# Substitutions at the interface of an antibody Fv with the Eaf protein

The target was the Eaf protein of a Salmonella phage.

Target sequence: MSNIDKLNDHELVDLKRDIERELKRRAEGPKITTYYVVSCITDAQHFTDMDCALRCLKRVTEDLMEWVAESPENRDYVNRCTGIVGAKLQVEEMNLDHFNMCVAEKYFDDICYPPETAQ

Starting Fv: VH: QVQLVQSGAEVKKPGASVKVSCKASGYLNNFERINWMRQAPGQGLEWMGWILPKDGETTYADKFQGRVTFTLDTSISTAYMELSRLRSDDTAVYYCARQGPSSSYRPGDSFIWGQGTLVTVSS VL: DVVMTQSPLSLPVTLGQPASISCRSSQSLVNFRGYIKLHWYLQKPGQSPQLLIYLASNRASGVPDRFSGSGSGTDFTLKISRVEAEDVGVYYCMQNVGLTLTFGQGTKLEIK

All structures and binding changes described here were computed, and none was observed experimentally.

## Heavy-chain CDR1 and the target strands

Introducing H:F31Y was predicted to improve binding. (H: and L: mark the binder's heavy and light chains, each numbered sequentially; target residues have no prefix.) The phenylalanine had lain among Y35, H46, M94, C102, Y107 and F108. The tyrosine instead rested against V37, A44 and E92 and hydrogen-bonded to Q90 and E92, suggesting that its hydroxyl anchored the ring at a more polar site. This variant became the reference, the design on which further substitutions were made and judged.

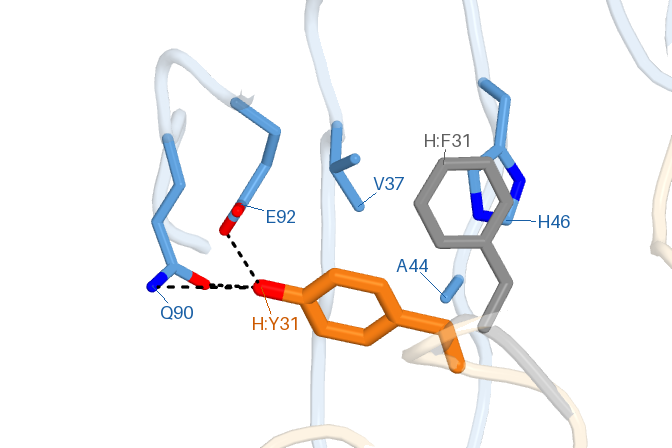
H:F31Y near V37, Q90 and E92, with the old binder laid onto the new pose, the old side chain gray, the new one orange and target residues blue. Here and below, any dashes link polar atoms that lie close in one sampled model; some don't hold up in repeat predictions, and the text doesn't count them.

## The CDR3 loops and light-chain CDR1

Together, H:R106E and L:G98Y left predicted binding about equal to that of the reference, and neither was kept. The glutamate gave up the arginine's contact with K106 and its hydrogen bond to the E105 backbone. The tyrosine settled against Y77, which the glycine had only grazed.

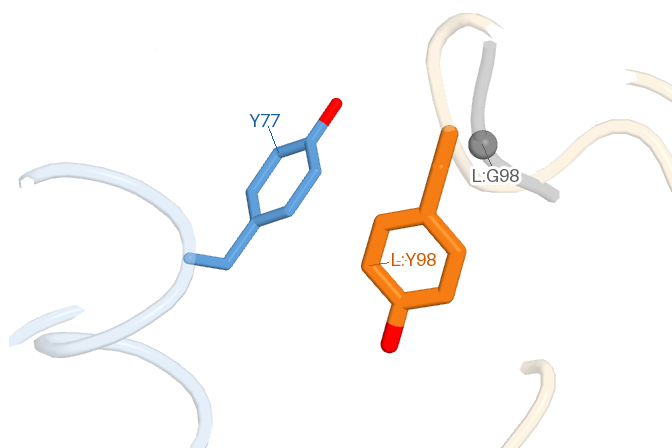
L:G98Y beside target residue Y77.

In the presence of L:N31H and L:R33Y, modelled binding appeared unaffected, and the reference stood. The histidine gained a hydrogen bond to D43. The tyrosine lay against D43, V60 and P114 but lacked the arginine's salt bridge to D63 and hydrogen bonds to Q45 and Y113, so gains and losses may have cancelled.

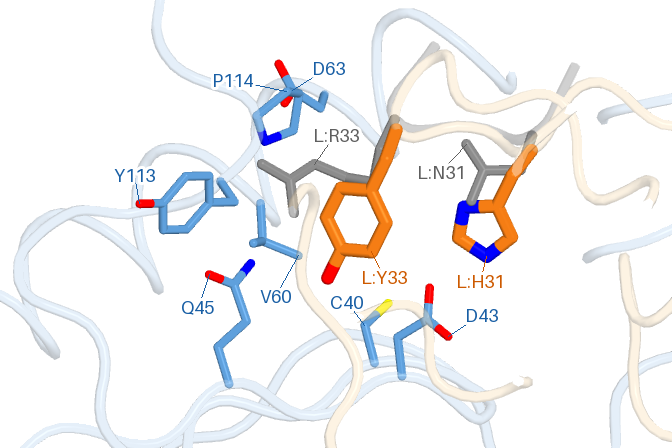
L:N31H and L:R33Y among D43, V60, D63, Y113 and P114.

Taken alone, the H:Y105H variant was expected to bind about as tightly as the reference and was set aside. The tyrosine had touched only I111, whereas the histidine also reached D109 and hydrogen-bonded to D110. Elsewhere L:R33 lost its bonds to Q45 and Y113, possibly offsetting the gain.

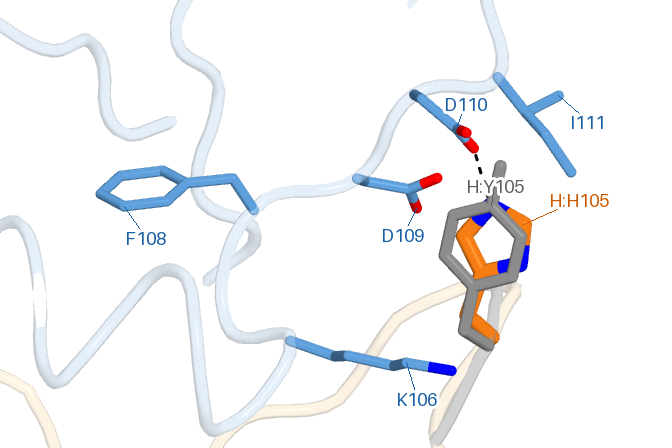
H:Y105H beside D109, D110 and I111.

H:R106E by itself made no appreciable difference to computed binding and was not retained. The contacts with E105 and K106 again disappeared, and the glutamate found no lasting partner. Tolerance of this charge reversal suggested that the arginine contributed little.

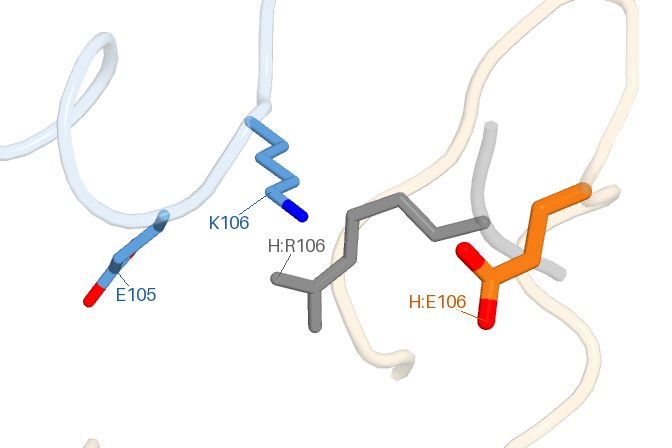
H:R106E beside E105 and K106.

## The heavy-chain loops around target Y107

When H:N29L and H:Y31R were introduced together, binding was predicted to stay about the same, and the reference was unchanged. The leucine traded a hydrogen bond to H98 for packing against H98 and C102. The arginine preserved the bond to Q90 and formed a salt bridge with E92, so it plausibly filled the tyrosine's polar role, although it was not examined alone.

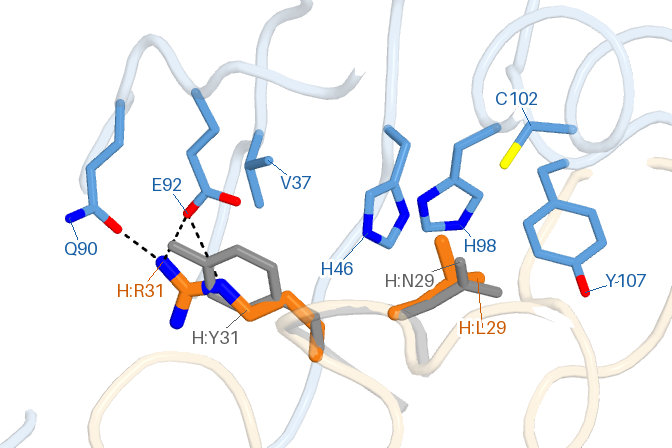
H:N29L and H:Y31R with Q90, E92, H98, C102 and Y107.

H:E32D rendered the Fv a stronger predicted binder and gave the new reference. The glutamate had simply leaned on Y107, while the aspartate kept that contact and added a hydrogen bond. Being one methylene shorter, it probably held its carboxylate in a better position to meet the tyrosine.

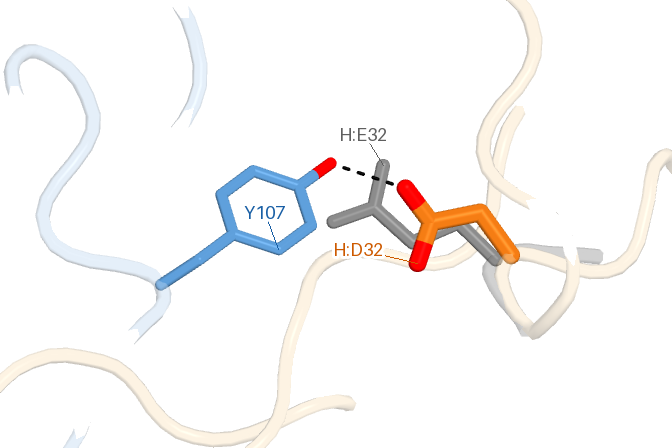
H:E32D beside Y107.

With H:S104G present, computed binding appeared unchanged, and the serine was kept. It had made no persistent contact in the reference, and the glycine bonded to D109 through its backbone. The side chain therefore seemed dispensable in this setting.

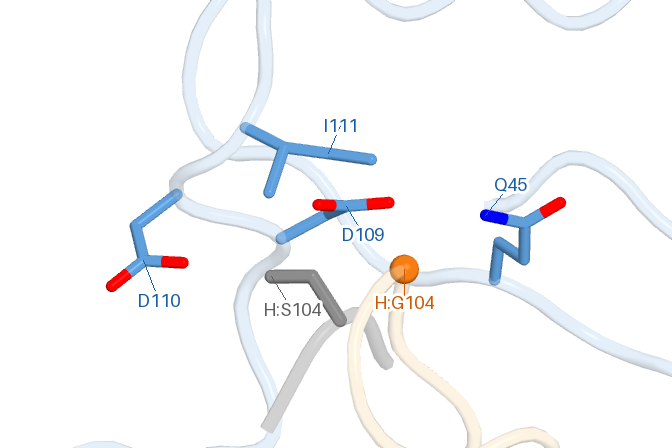
H:S104G near Q45, D109, D110 and I111.

The variant combining H:Y31F and H:R33Y was expected to bind less tightly than the reference and was dropped. Without its hydroxyl, the ring at H:31 lost the bonds to Q90 and E92 and returned to the site lined by Y35 and F108. H:Y33 did nothing to replace the arginine's hydrogen bond to the T42 backbone. The first loss agreed with the earlier H:F31Y result, but the cost of the second could not be separated.

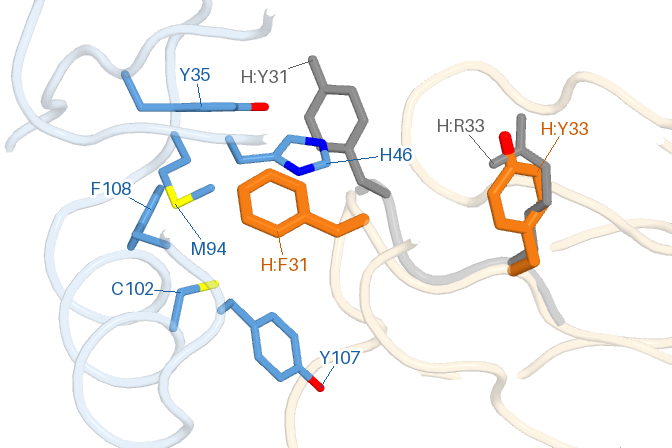
H:Y31F and H:R33Y with Y35, H46, Y107 and F108, the old binder laid onto the new pose.

H:N29F impaired predicted binding and was discarded. The phenylalanine lay against H98, C102 and Y107 in place of the asparagine's hydrogen bonds to H98 and Y107. Meanwhile H:Y27 lost its packing with M101, and H:Y31 with H46 and E92, suggesting that the bulky ring disturbed its neighbours.

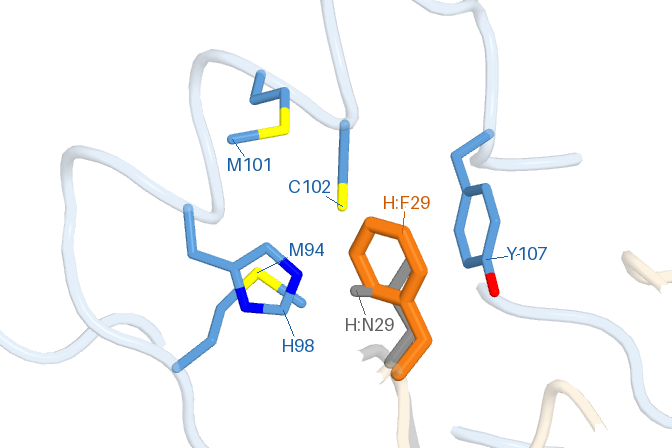
H:N29F among H98, M101, C102 and Y107.

With H:P101L introduced, modelled binding probably weakened, and the proline stayed. The leucine contacted A44 and H46 instead of Y107. Losing the proline's fit against that aromatic ring, or its restraint on the loop backbone, may have been responsible.

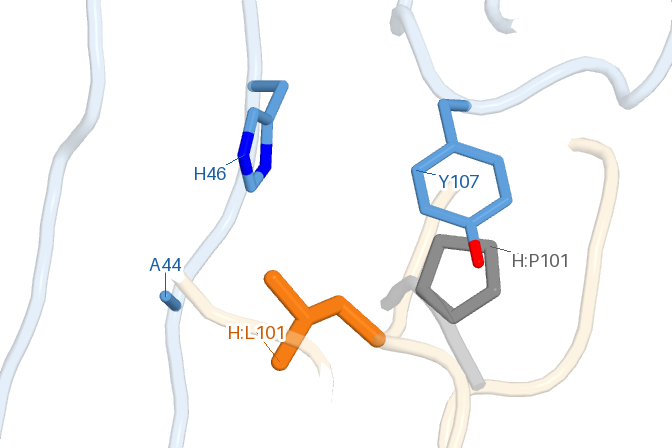
H:P101L with A44, H46 and Y107.

## Light-chain CDR1 and the target helices

L:N31A and L:R33A together made the Fv a slightly stronger predicted binder, and this variant became the reference. L:A31 rested on Y77, whereas the asparagine had only brushed D43 and W67. L:A33 touched P114 but surrendered the contact with V60 and the D63 salt bridge. New hydrogen bonds elsewhere, including one from the L:V97 backbone to Y77, may have helped compensate.

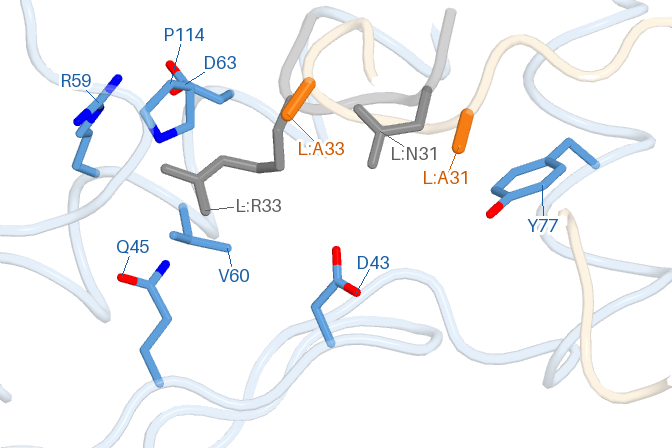
L:N31A and L:R33A with V60, D63, Y77 and P114.

In the presence of H:G100L and L:A33R, computed binding appeared slightly enhanced, and both were carried into the reference. The restored arginine regained V60 and the salt bridge to D63, and hydrogen-bonded to Y113. The leucine, like the glycine, made no lasting target contact, but nearby H:S102 and H:S104 gained bonds to D43 and D109, respectively, as other bonds from that loop lapsed. Either charge pairing or a reshaped loop could have supplied the gain.

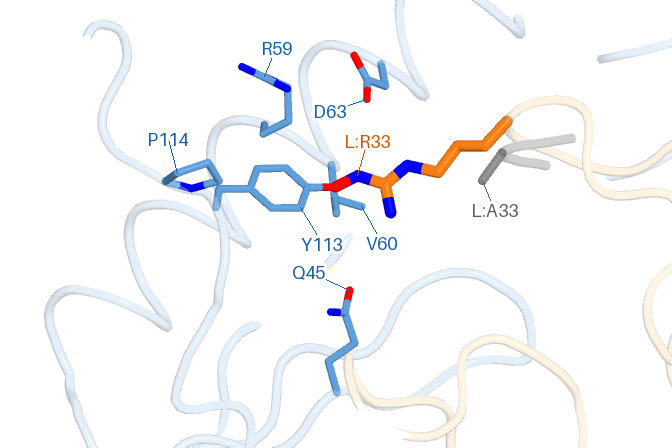
L:A33R with V60, D63, Y113 and P114.

Taken alone, the L:A31N variant was expected to bind slightly less tightly than the reference, so the alanine remained. The asparagine lost the contact with Y77 and scarcely reached W67. A small nonpolar group thus seemed to suit this aromatic surface better than an amide without a firm partner.

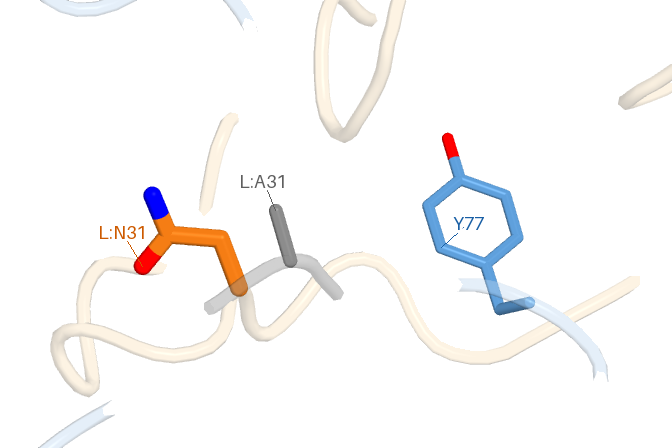
L:A31N beside Y77.

## Heavy-chain CDR1 near target H98 and E92

H:N29P made essentially no difference to predicted binding and was not adopted. The proline stayed against Y107 but lacked the hydrogen bonds to H98 and Y107. Those bonds were apparently dispensable, which pointed to bulk as the likelier problem with phenylalanine at this position.

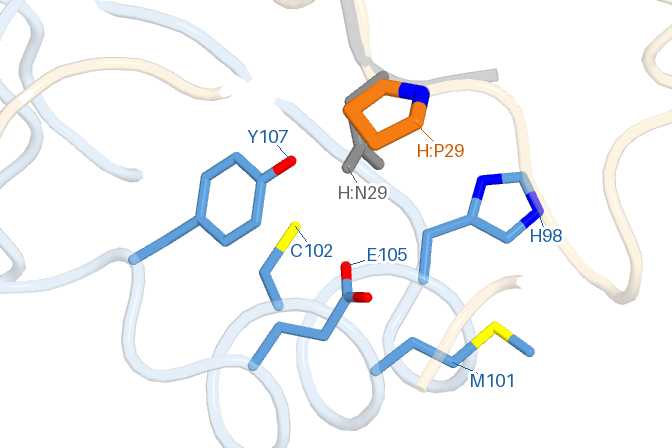
H:N29P near H98, C102 and Y107.

When H:Y31I was introduced, binding was predicted to weaken, and the tyrosine was retained. The isoleucine contacted Y35, H46 and Y107, but its side chain could not hydrogen-bond to Q90 or E92. As with phenylalanine, nonpolar packing seemed a poor replacement for those interactions.

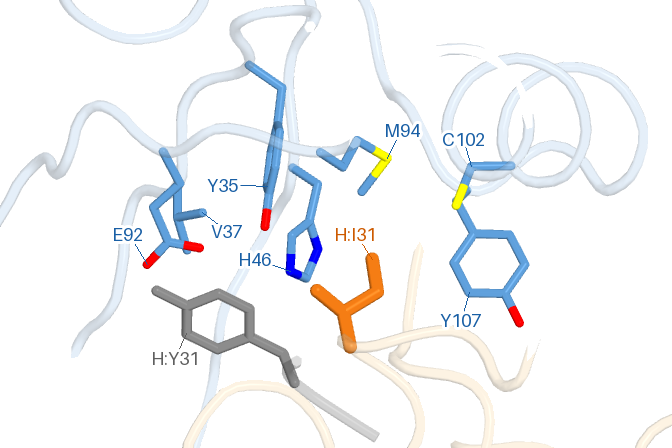
H:Y31I among Y35, V37, H46, E92 and Y107.

## The interface as a whole

The best design carried H:F31Y, H:E32D, H:G100L and L:N31A, and was predicted to bind far better than the starting Fv.

Final Fv: VH: QVQLVQSGAEVKKPGASVKVSCKASGYLNNYDRINWMRQAPGQGLEWMGWILPKDGETTYADKFQGRVTFTLDTSISTAYMELSRLRSDDTAVYYCARQLPSSSYRPGDSFIWGQGTLVTVSS VL: DVVMTQSPLSLPVTLGQPASISCRSSQSLVAFRGYIKLHWYLQKPGQSPQLLIYLASNRASGVPDRFSGSGSGTDFTLKISRVEAEDVGVYYCMQNVGLTLTFGQGTKLEIK

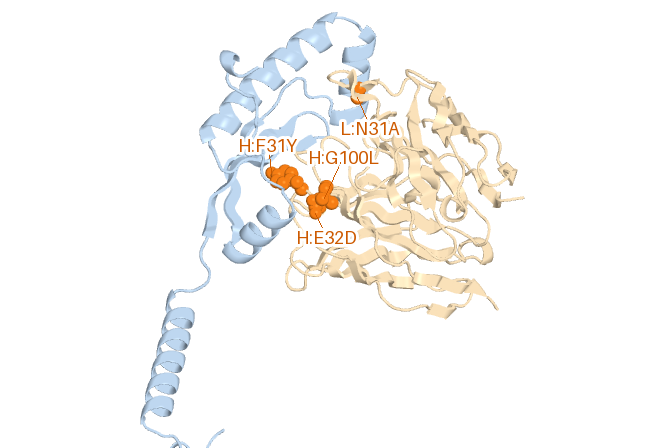
The final complex, with the target pale blue, the binder pale orange and side chains that differ from the start as orange spheres.

The predictions most clearly favored a side chain at H:31 that could pack against the target strands while bonding to Q90 and E92, as tyrosine did, and a short carboxylate at H:32 to bond with Y107. They more mildly favored alanine at L:31 against Y77, and leucine at H:100 together with an arginine at L:33 facing D63. Proline at H:101 was probably worth preserving. The aromatic L:F32, lodged among C40, I41, V60, L64 and W67, and H:Y27, lying along N95, H98 and M101, also carried the modelled interface, although neither was varied.

The predictions argued against purely nonpolar residues at H:31, a bulky ring at H:29 and, slightly, asparagine at L:31. The substitutions tried at H:104 to H:106 were tolerated but offered no advantage, even where they added contacts.